Along a mostly helical face of the target, greasy side chains such as Leu18, Leu29, Trp41, Trp53, Trp56 and Leu67 lie among acidic ones such as Glu21, Asp25, Glu55 and Asp70. This is the surface the binder covers. The target is an ESAT-6-like protein from an unclassified Rhodococcus, and the binder is a 70-residue minibinder that lays two helices across it. Every structure and outcome here is computed, not measured: the complexes are modelled, then judged at the interface. Whether any of these designs really binds is unknown.

Target sequence: MRTDVAHMHATATRVSVLADELWDDVESLRREAEAVMTMDWTGEASDSHAALWQEWVESARAVIGALSGDATLIHRAADQYDAAEVTSASAISKLNMD

Starting binder, the first parent sequence: SKEVKEARKGLKDTLKDTTKGNKEIQKRLKKSLGADLKERLKALEEVAPLIAAVRVQTKALKDALIAANQ

In silico complex, binder last:
């Protein structure tokens, strides 16, 4: 039980760090790609690649947002399990004092 | 040129593959939204290696962009 809560926090923290790192990678590459395609690529080629870049950026942002949100929820749930476990243990201890 | 055309096709293919990977992760995370906490945690643990793979694919996108711009 305490081990499960610690594992929940560790997993959520790892995922949150990965989301932050992925965000940095995505933003850096997005800016480079957009600059290249607007300056050095024109017409039909620029249009077709730009649409694919936009779809990729949107899909990556959705993943990052979902990961960050779920990590937050897991941290909160772990805290709630900790609180409920302490309360239950205290109640059981009082009953067993007989 | 032939080299540029091939490199730009490679970039398009890499973009499509990477987007597909992102959408698979989204699908797994979205599927767990209605699930209990244990299933949500399991989904996060299962997508962690997929996220690592996406980061590798992001590096491949950078390499493909460099090649396509030469």
């Amino acid at each position: 039980m305490r081990t499960d809560v610690a594992h929940m926090h560790a997993t959520a923290t790892r995922v949150s760090v990965l989301a932050d790192e992925l965000w940095d990678d995505v933003e850096s590459l997005r800016r480079e790609a957009e600059a290249v395609m607007t300056m050095d690529w024109t017409g039909e080629a620029s249009d077709s690649h730009a649409a694919l870049w936009q779809e990729w950026v949107e899909s990556a942002r959705a993943v990052i947002g979902a990961l960050s949100g779920d990590a937050t929820l897991i941290h909160r749930a772990a805290d709630q399990y900790d609180a409920a476990e302490v309360t239950s243990a205290s109640a059981i201890s009082k009953l067993n004092m007989d | 040129s032939k080299e540029v055309k091939e490199a730009r096709k490679g970039l398009k293919d890499t973009l499509k593959d990477t987007t597909k990977g992102n959408k698979e992760i989204q699908k797994r995370l979205k599927k767990s939204l209605g699930a209990d906490l244990k299933e949500r945690l399991k989904a996060l643990e299962e997508v962690a290696p997929l996220i690592a793979a996406v980061r590798v694919q992001t590096k491949a996108l950078k390499d493909a962009l460099i090649a396509a711009n030469q």

If it isn't too much trouble, could you let me know whether L15A/I25V/L44I/A68P is likely to hurt the interaction with the target? The first two substitutions are in the binder's helix 1, the others in helix 2.

Prediction: Yes, it likely hurts it badly. In the parent sequence, Leu15 packs against the target's Leu52, Trp53 and Trp56, Ile25 against Val63, Leu44 against Val15, Asp70 and Ile74, and Ala68 against Trp41. The variant has no reliable modelled placement, so its new contacts can't be read. Trimming Leu15 and putting a proline within a helix are plausible causes, but the four changes can't be separated.

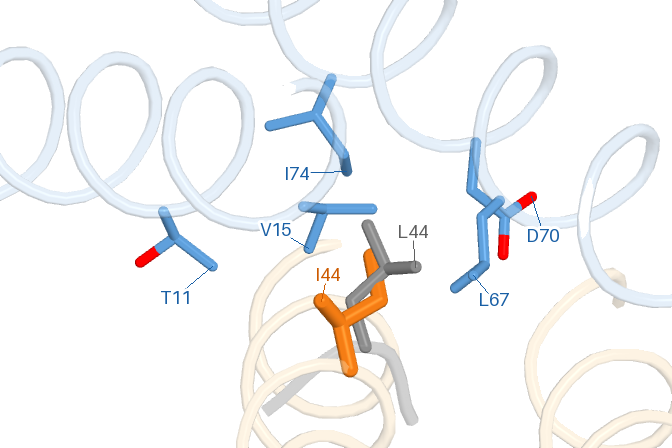
Close-up of L44I, with the old side chain gray, the new one orange and the target's residues, including Val15, Asp70 and Ile74, blue. Dashes in these pictures mark polar contacts in a single prediction; a bond that most other predictions lack is treated as absent in the text.

Does A68E improve binding to the target? The position is near the end of the binder's helix 2.

Prediction: No, it makes the expected binding worse. Ala68 rests on the target's Trp41, while Glu68 hardly meets it. Elsewhere, the binder's Lys62 gains a hydrogen bond to Ser28, but Leu61 loses its packing on Trp56. A likely reason is that a charged side chain suits the aromatic Trp41 less well than a small nonpolar one.

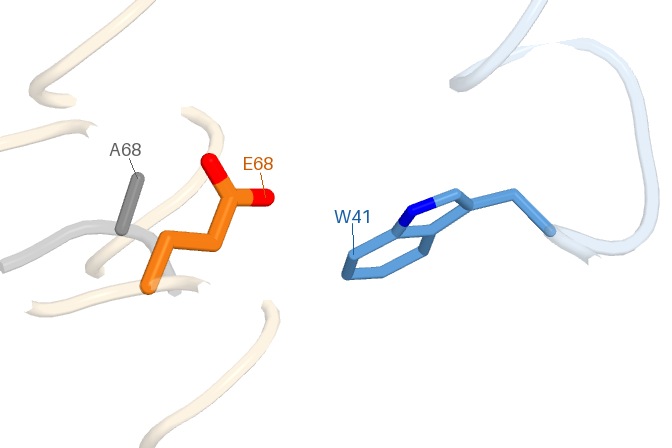
Close-up of A68E beside the target's Trp41.

If we swap in the R8H/R40G/E45Q/L61I variant, does the binder hold onto the target any differently? Position 8 is in helix 1 and the rest are in helix 2.

Prediction: Yes, it is expected to lose much of its hold. In the parent sequence, Arg8 packs on the target's Trp41 and its backbone hydrogen-bonds to His49. Arg40 forms a salt bridge with Asp70, Glu45 a hydrogen bond to His7, and Leu61 packs on Leu29 and Trp56. The variant can't be placed with confidence. Glycine has no side chain to replace the Arg40 salt bridge, which may contribute, though no one substitution can be blamed.

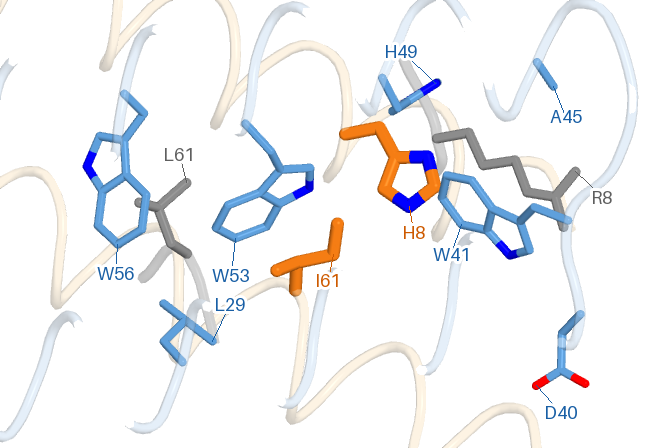
Close-up of R8H and L61I, laid onto the earlier design's pose, with the target's Leu29, Trp41, His49 and Trp56 among the residues drawn.

How does the L11W variant stack up against the running best on binding? The site is in the first half of the binder's helix 1.

Prediction: Ahead of it. Leu11 packs on the target's Trp41 and His49; Trp11 lies against Ala33 and Trp53 instead. The side chain of Arg8 gains a hydrogen bond to the backbone of Trp41, Lys59 now packs on Asp25, and Lys62 hydrogen-bonds to Ser28, while Leu61 loses Trp56. The larger aromatic side chain probably suits this greasy, tryptophan-rich area. L11W is carried forward in the new parent sequence.

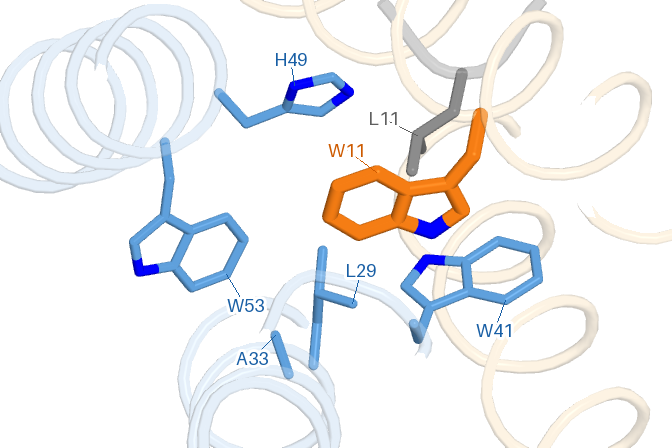
Close-up of L11W, with the target's Ala33, Trp41, His49 and Trp53 among the residues drawn.

If it isn't too much trouble, could you let me know whether T19K, in the middle of helix 1, is likely to hurt the interaction with the target?

Prediction: Yes, it likely hurts it. Lys19 keeps Thr19's packing on the target's Glu55 and Trp56 and adds a salt bridge with Glu55. However, the binder's Lys23 loses its own salt bridge with Glu55, and Arg8 loses its hydrogen bond to Trp41's backbone. Lys12 gains a hydrogen bond to Ser48, and Ile51 now packs on Leu18. One positive charge seems to have replaced another at Glu55, which may explain the lack of gain but not fully the loss.

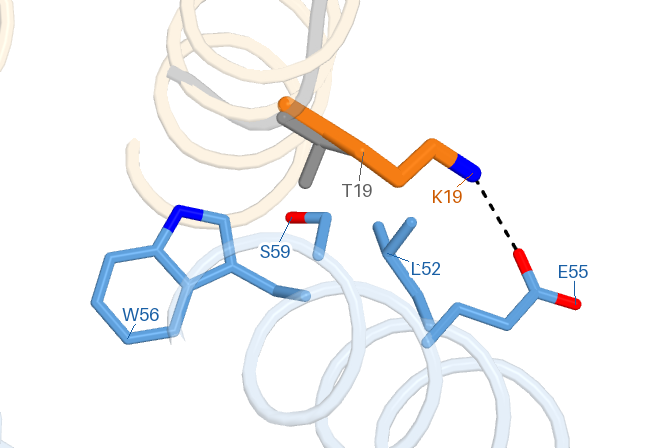
Close-up of T19K, with the target's Leu52, Glu55, Trp56 and Ser59.

Does T19K/A35E/L37P/V47I improve binding to the target? Position 35 is in the loop between the helices, 37 is near the start of helix 2, and 47 is farther along it.

Prediction: Yes. Lys19 again forms a salt bridge with the target's Glu55 and also packs on Leu52 and Trp56. Pro37 keeps Ala77 but gives up Met8 and Tyr81. Position 35 makes no steady contact before or after, and position 47 only brushes Leu67 either way. Elsewhere, Thr18 gains a hydrogen bond to Trp56, Ser32 gains one to Asp70, and Val54 packs on Leu22, while Arg8 loses its bond to Trp41's backbone. T19K fared worse by itself, so it can't explain the gain alone; which partner matters is unresolved. All four substitutions join L11W in the parent sequence.

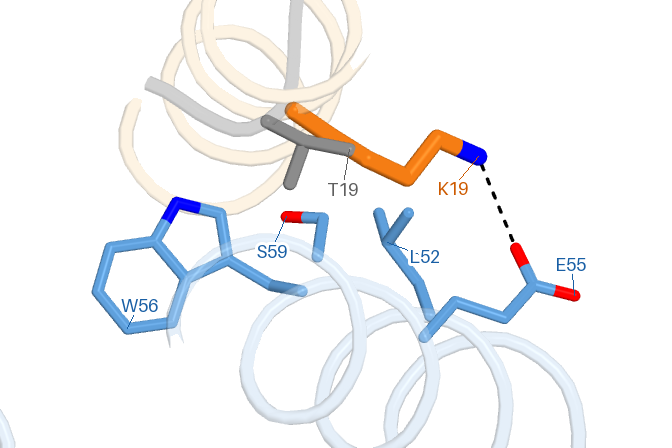
Close-up of T19K within this variant, with the target's Leu52, Glu55, Trp56 and Ser59.

If we swap in the K12E/I47V/R55M/K59Y variant, does the binder hold onto the target any differently? Position 12 is in helix 1, the others in helix 2.

Prediction: Yes, it is expected to lose hold by a wide margin. Arg55 packs on the target's Glu21 and Leu22 and forms salt bridges with Glu21 and Asp25; Met55 keeps only the packing. Glu12 still meets His49 and Leu52, Tyr59 still meets Asp25, and Val47 barely reaches Leu67. Losing positive charge beside Glu21 and Asp25 is a likely factor, but the variant doesn't isolate it.

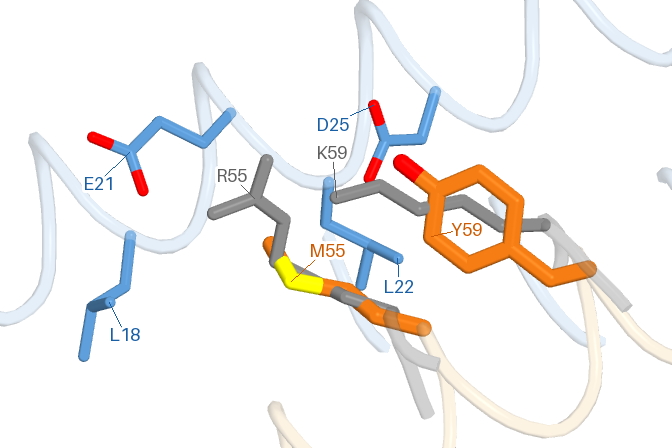
Close-up of R55M and K59Y, with the target's Leu18, Glu21, Leu22 and Asp25.

How does the L29M variant, changed in the second half of helix 1, stack up against the running best on binding?

Prediction: Roughly level. Met29 packs on the target's Ala66 and Leu67 just as Leu29 does. Trp11 gains His49, while Ser32 loses its hydrogen bond to Asp70. Both side chains are nonpolar and similar in size, which probably explains the even result.

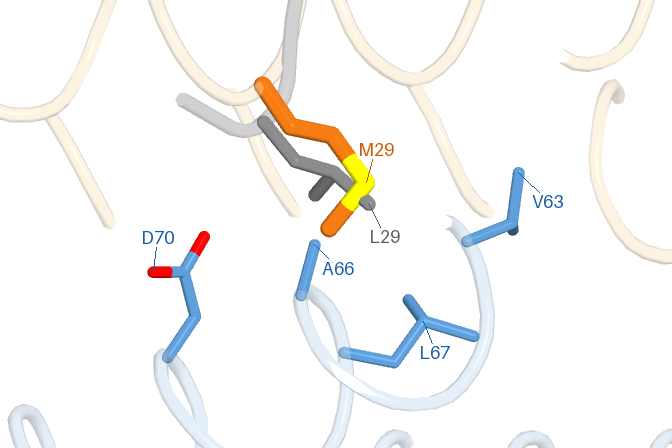
Close-up of L29M, with the target's Val63, Ala66, Leu67 and Asp70.

If it isn't too much trouble, could you let me know whether K16R/L41F/K59E/L65F is likely to hurt the interaction with the target? Only position 16 is in helix 1.

Prediction: Yes, it likely does great harm. In the parent sequence, Lys16 packs on the target's Leu52, Leu41 on His7, Met8, Thr11 and Ile74, Lys59 on Asp25, and Leu65 on Glu32, Ala33, Val36 and Trp41. The model gives no dependable arrangement for the variant. Glu59 would bring negative charge towards Asp25, a possible cause among four.

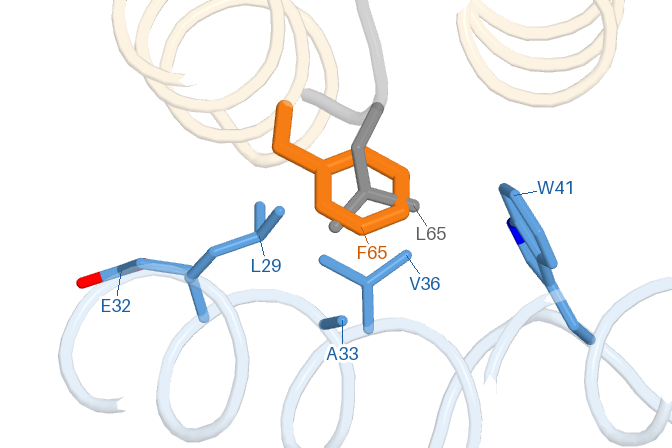
Close-up of L65F within this variant, with the target's Glu32, Ala33, Val36 and Trp41 among the residues drawn.

Does A52L, in the middle of helix 2, improve binding to the target?

Prediction: No, it's expected to be roughly neutral. Ala52 has no steady target contact, whereas the binder's new Leu52 packs on the target's Leu18. One added greasy contact apparently isn't enough to shift the prediction.

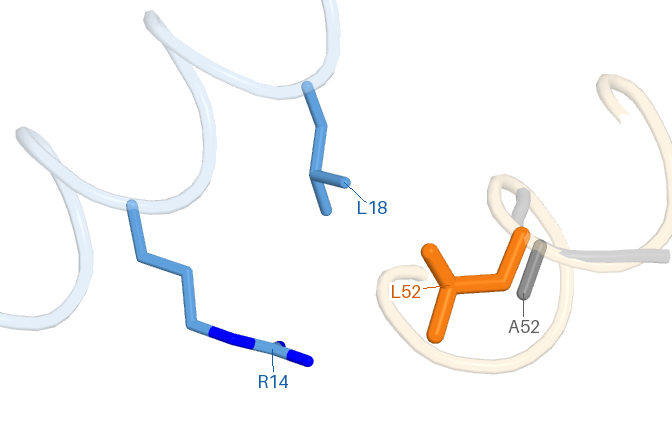
Close-up of A52L, with the target's Arg14 and Leu18.

If we swap in the L33F/A48Q/R55K/L61F variant, does the binder hold onto the target any differently? Position 33 is near the end of helix 1; the rest are in helix 2.

Prediction: Yes, it is expected to hold on far less well. Phe33 moves from the target's Asp70 to Leu73, and Gln48 packs on Arg14. Lys55 keeps the salt bridge with Glu21 but loses the one with Asp25. Phe61 keeps Leu29 and trades Trp56 for Trp53. Contacts are mostly exchanged rather than removed, so they don't account for so large a drop.

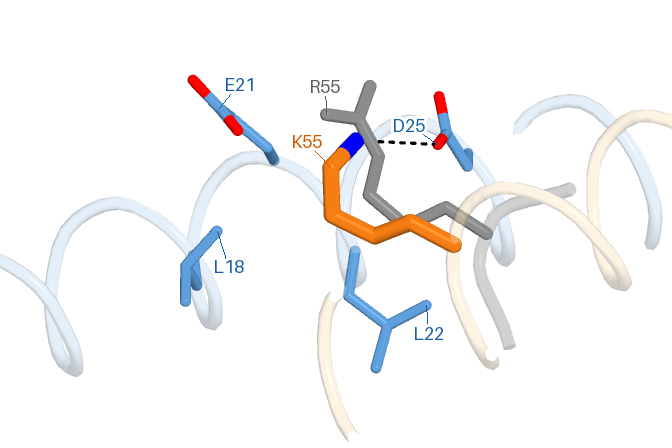
Close-up of R55K, with the target's Leu18, Glu21, Leu22 and Asp25.

How does the L65F variant, changed near the end of helix 2, stack up against the running best on binding?

Prediction: Far behind it. Leu65 packs on the target's Glu32, Ala33, Val36 and Trp41; Phe65 keeps only Ala33 and Val36. The bulkier ring probably fits this spot poorly. This single substitution is enough for a large predicted loss, so it may have weighed heavily in the earlier group that contained it.

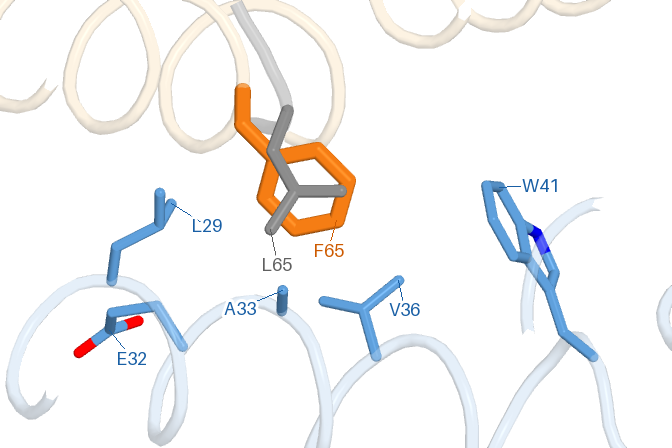
Close-up of L65F, with the target's Leu29, Glu32, Ala33, Val36 and Trp41.

If it isn't too much trouble, could you let me know whether K16E/K19I/Q26L/R55K is likely to hurt the interaction with the target? The first three are in helix 1, the last in helix 2.

Prediction: Yes, it likely hurts it. Glu16 still packs on the target's Leu52. Ile19 keeps its neighbors but loses the salt bridge with Glu55, which the binder's Lys23 picks up. Leu26 adds Val63 to Ala62, and Lys55 keeps Glu21 but not Asp25. Less positive charge facing an acidic surface is a reasonable explanation, shared among several changes.

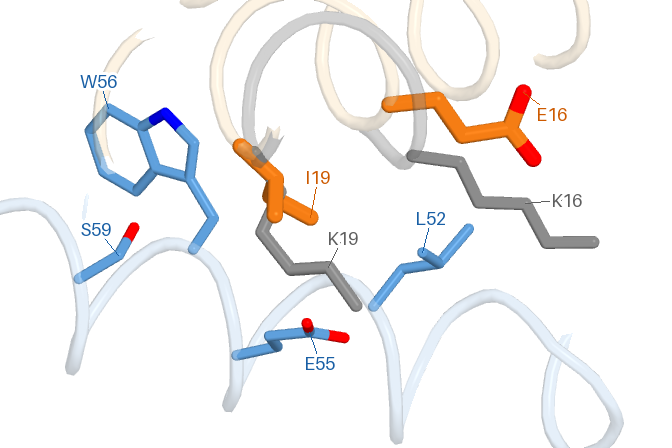
Close-up of K19I and K16E, with the target's Leu52, Glu55, Trp56 and Ser59.

Does K27E, in the second half of helix 1, improve binding to the target?

Prediction: No, it's roughly neutral. Neither Lys27 nor Glu27 makes a steady contact with the target, so even a reversal of charge probably has little to act on.

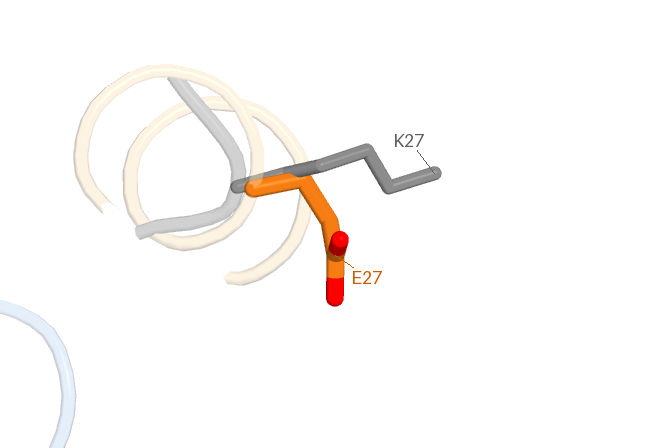
Close-up of K27E, with no target residue close enough to be drawn.

If we swap in the A48I variant, changed in helix 2, does the binder hold onto the target any differently?

Prediction: Yes, it is expected to lose some hold. Ala48 barely reaches the target's Leu18, while Ile48 packs on Arg14, Val15 and Leu18. Thr18 gives up its hydrogen bond to Trp56 and packs on it instead. More contact accompanies a worse result, which the contacts don't explain; crowding by the larger side chain is one possibility.

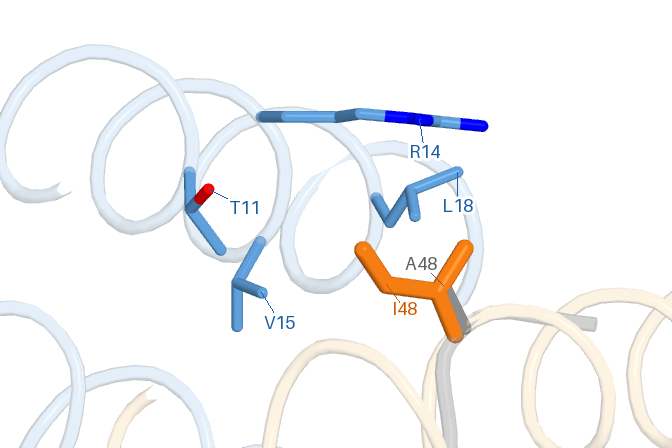
Close-up of A48I, with the target's Thr11, Arg14, Val15 and Leu18.

How does the L41K/E45D/K62E/L65M variant, with all its changes in helix 2, stack up against the running best on binding?

Prediction: Far behind it. Lys41 hardly meets the target's His7 and loses Met8, Thr11 and Ile74. Asp45 loses Glu45's hydrogen bond to His7. Glu62 gives up the bond to Ser28 and sits near the like-charged Glu32, and Met65 keeps only Ala33. The whole binder also shifts. A charge replacing greasy Leu41 and repulsion at Glu32 could both contribute.

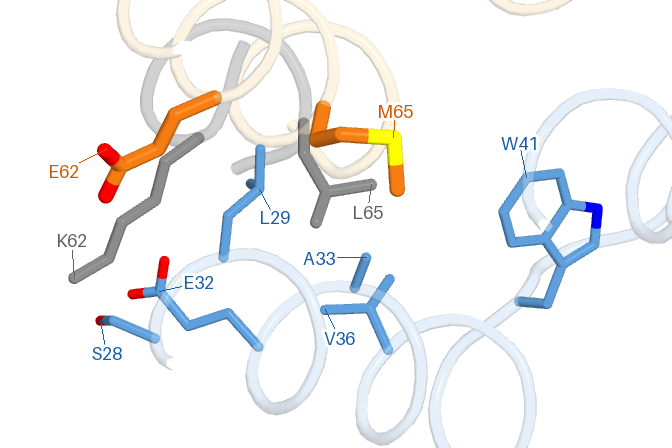
Close-up of L65M and K62E, with the target's Ser28, Glu32, Ala33 and Trp41 among the residues drawn.

If it isn't too much trouble, could you let me know whether R8K/S32G/R55N/L65A is likely to hurt the interaction with the target? Positions 8 and 32 are in helix 1, 55 and 65 in helix 2.

Prediction: Yes, it likely hurts it severely. In the parent sequence, Arg8 packs on the target's Trp41 and forms a salt bridge with Glu44, Ser32 hydrogen-bonds to Asp70, Arg55 pairs with Glu21 and Asp25, and Leu65 packs around Trp41. The variant yields no trustworthy placement. Asn55 lacks the charge for those salt bridges and Ala65 is much smaller, but their shares can't be separated.

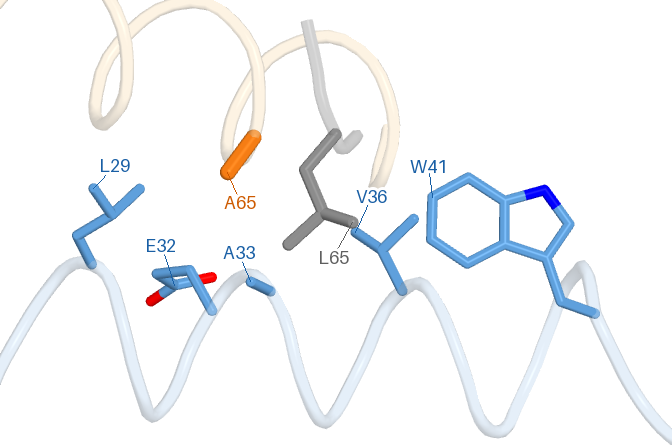
Close-up of L65A, with the target's Leu29, Glu32, Ala33, Val36 and Trp41.

Does N22V/L29D/L44N/T58E improve binding to the target? The first two substitutions are in helix 1, the others in helix 2.

Prediction: No, it makes the expected binding much worse. Val22 gains packing on the target's Trp56, Ala60 and Val63 but loses the hydrogen bond to Ser59. Asp29 gives up Ala66 and Leu67 and sits near Asp70. Asn44 swaps Val15 for Ile74, and Glu58 comes close to Asp25. Two new negative charges near acidic target residues probably matter, though the group doesn't prove it.

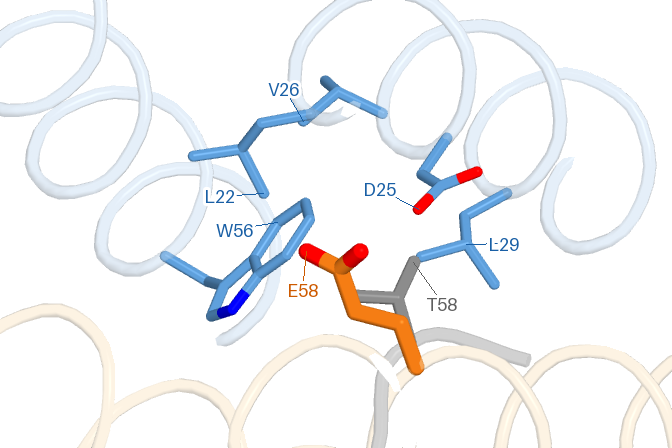
Close-up of T58E, with the target's Leu22, Asp25, Val26, Leu29 and Trp56.

If we swap in the R8H variant, changed near the start of helix 1, does the binder hold onto the target any differently?

Prediction: Yes, it is expected to lose a great deal of hold. His8 still packs on the target's Trp41 and hydrogen-bonds to it, but Arg8's salt bridge with Glu44 disappears. Ser32 also loses its hydrogen bond to Asp70, and Val54 its packing on Leu22. Histidine is shorter and usually carries less positive charge, which probably makes it a poor stand-in.

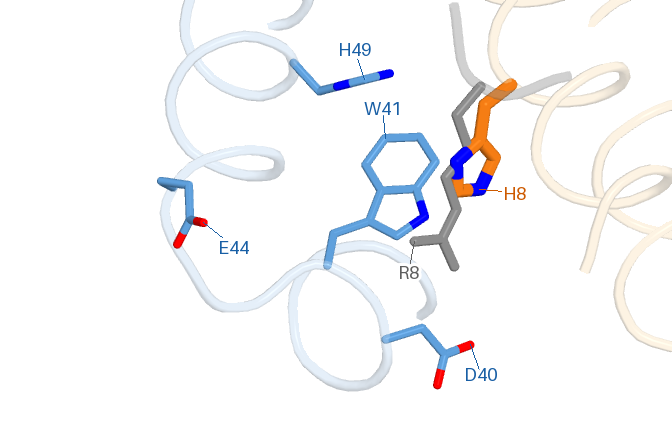
Close-up of R8H, with the target's Asp40, Trp41, Glu44 and His49.

The overall best is therefore the parent sequence carrying L11W/T19K/A35E/L37P/V47I, which is predicted to bind better than the starting design.

Final binder: SKEVKEARKGWKDTLKDTKKGNKEIQKRLKKSLGEDPKERLKALEEIAPLIAAVRVQTKALKDALIAANQ

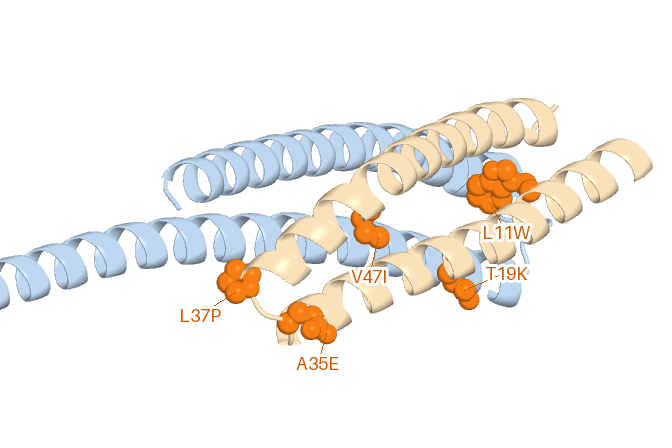
The whole final complex, with the target pale blue, the binder pale orange and the side chains that differ from the start shown as orange spheres.

What does this target want from a binder? The predictions favor a greasy core flanked by positive charge. At position 11, tryptophan is favored over leucine beside the target's Ala33, Trp41 and Trp53. At 65, leucine is favored near Val36 and Trp41: phenylalanine fails by itself, while methionine and alanine appear only in losing groups. Position 29 accepts leucine or methionine against Ala66 and Leu67.

Arginine is favored at 8, near Trp41 and Glu44, where histidine alone is costly. Arginine at 55 also looks valuable for pairing with Glu21 and Asp25, but its replacements were tried only in groups. Lysine at 19 remains ambiguous, worse alone yet part of a better combination.

The predictions favor keeping alanine at 68 and 48, where glutamate and isoleucine, respectively, do worse alone. They also advise caution about negative charge near Asp25, Glu32 or Asp70, though that evidence comes from grouped changes. Positions 27 and 52 look more forgiving, and extra contact alone is no guarantee of a better prediction.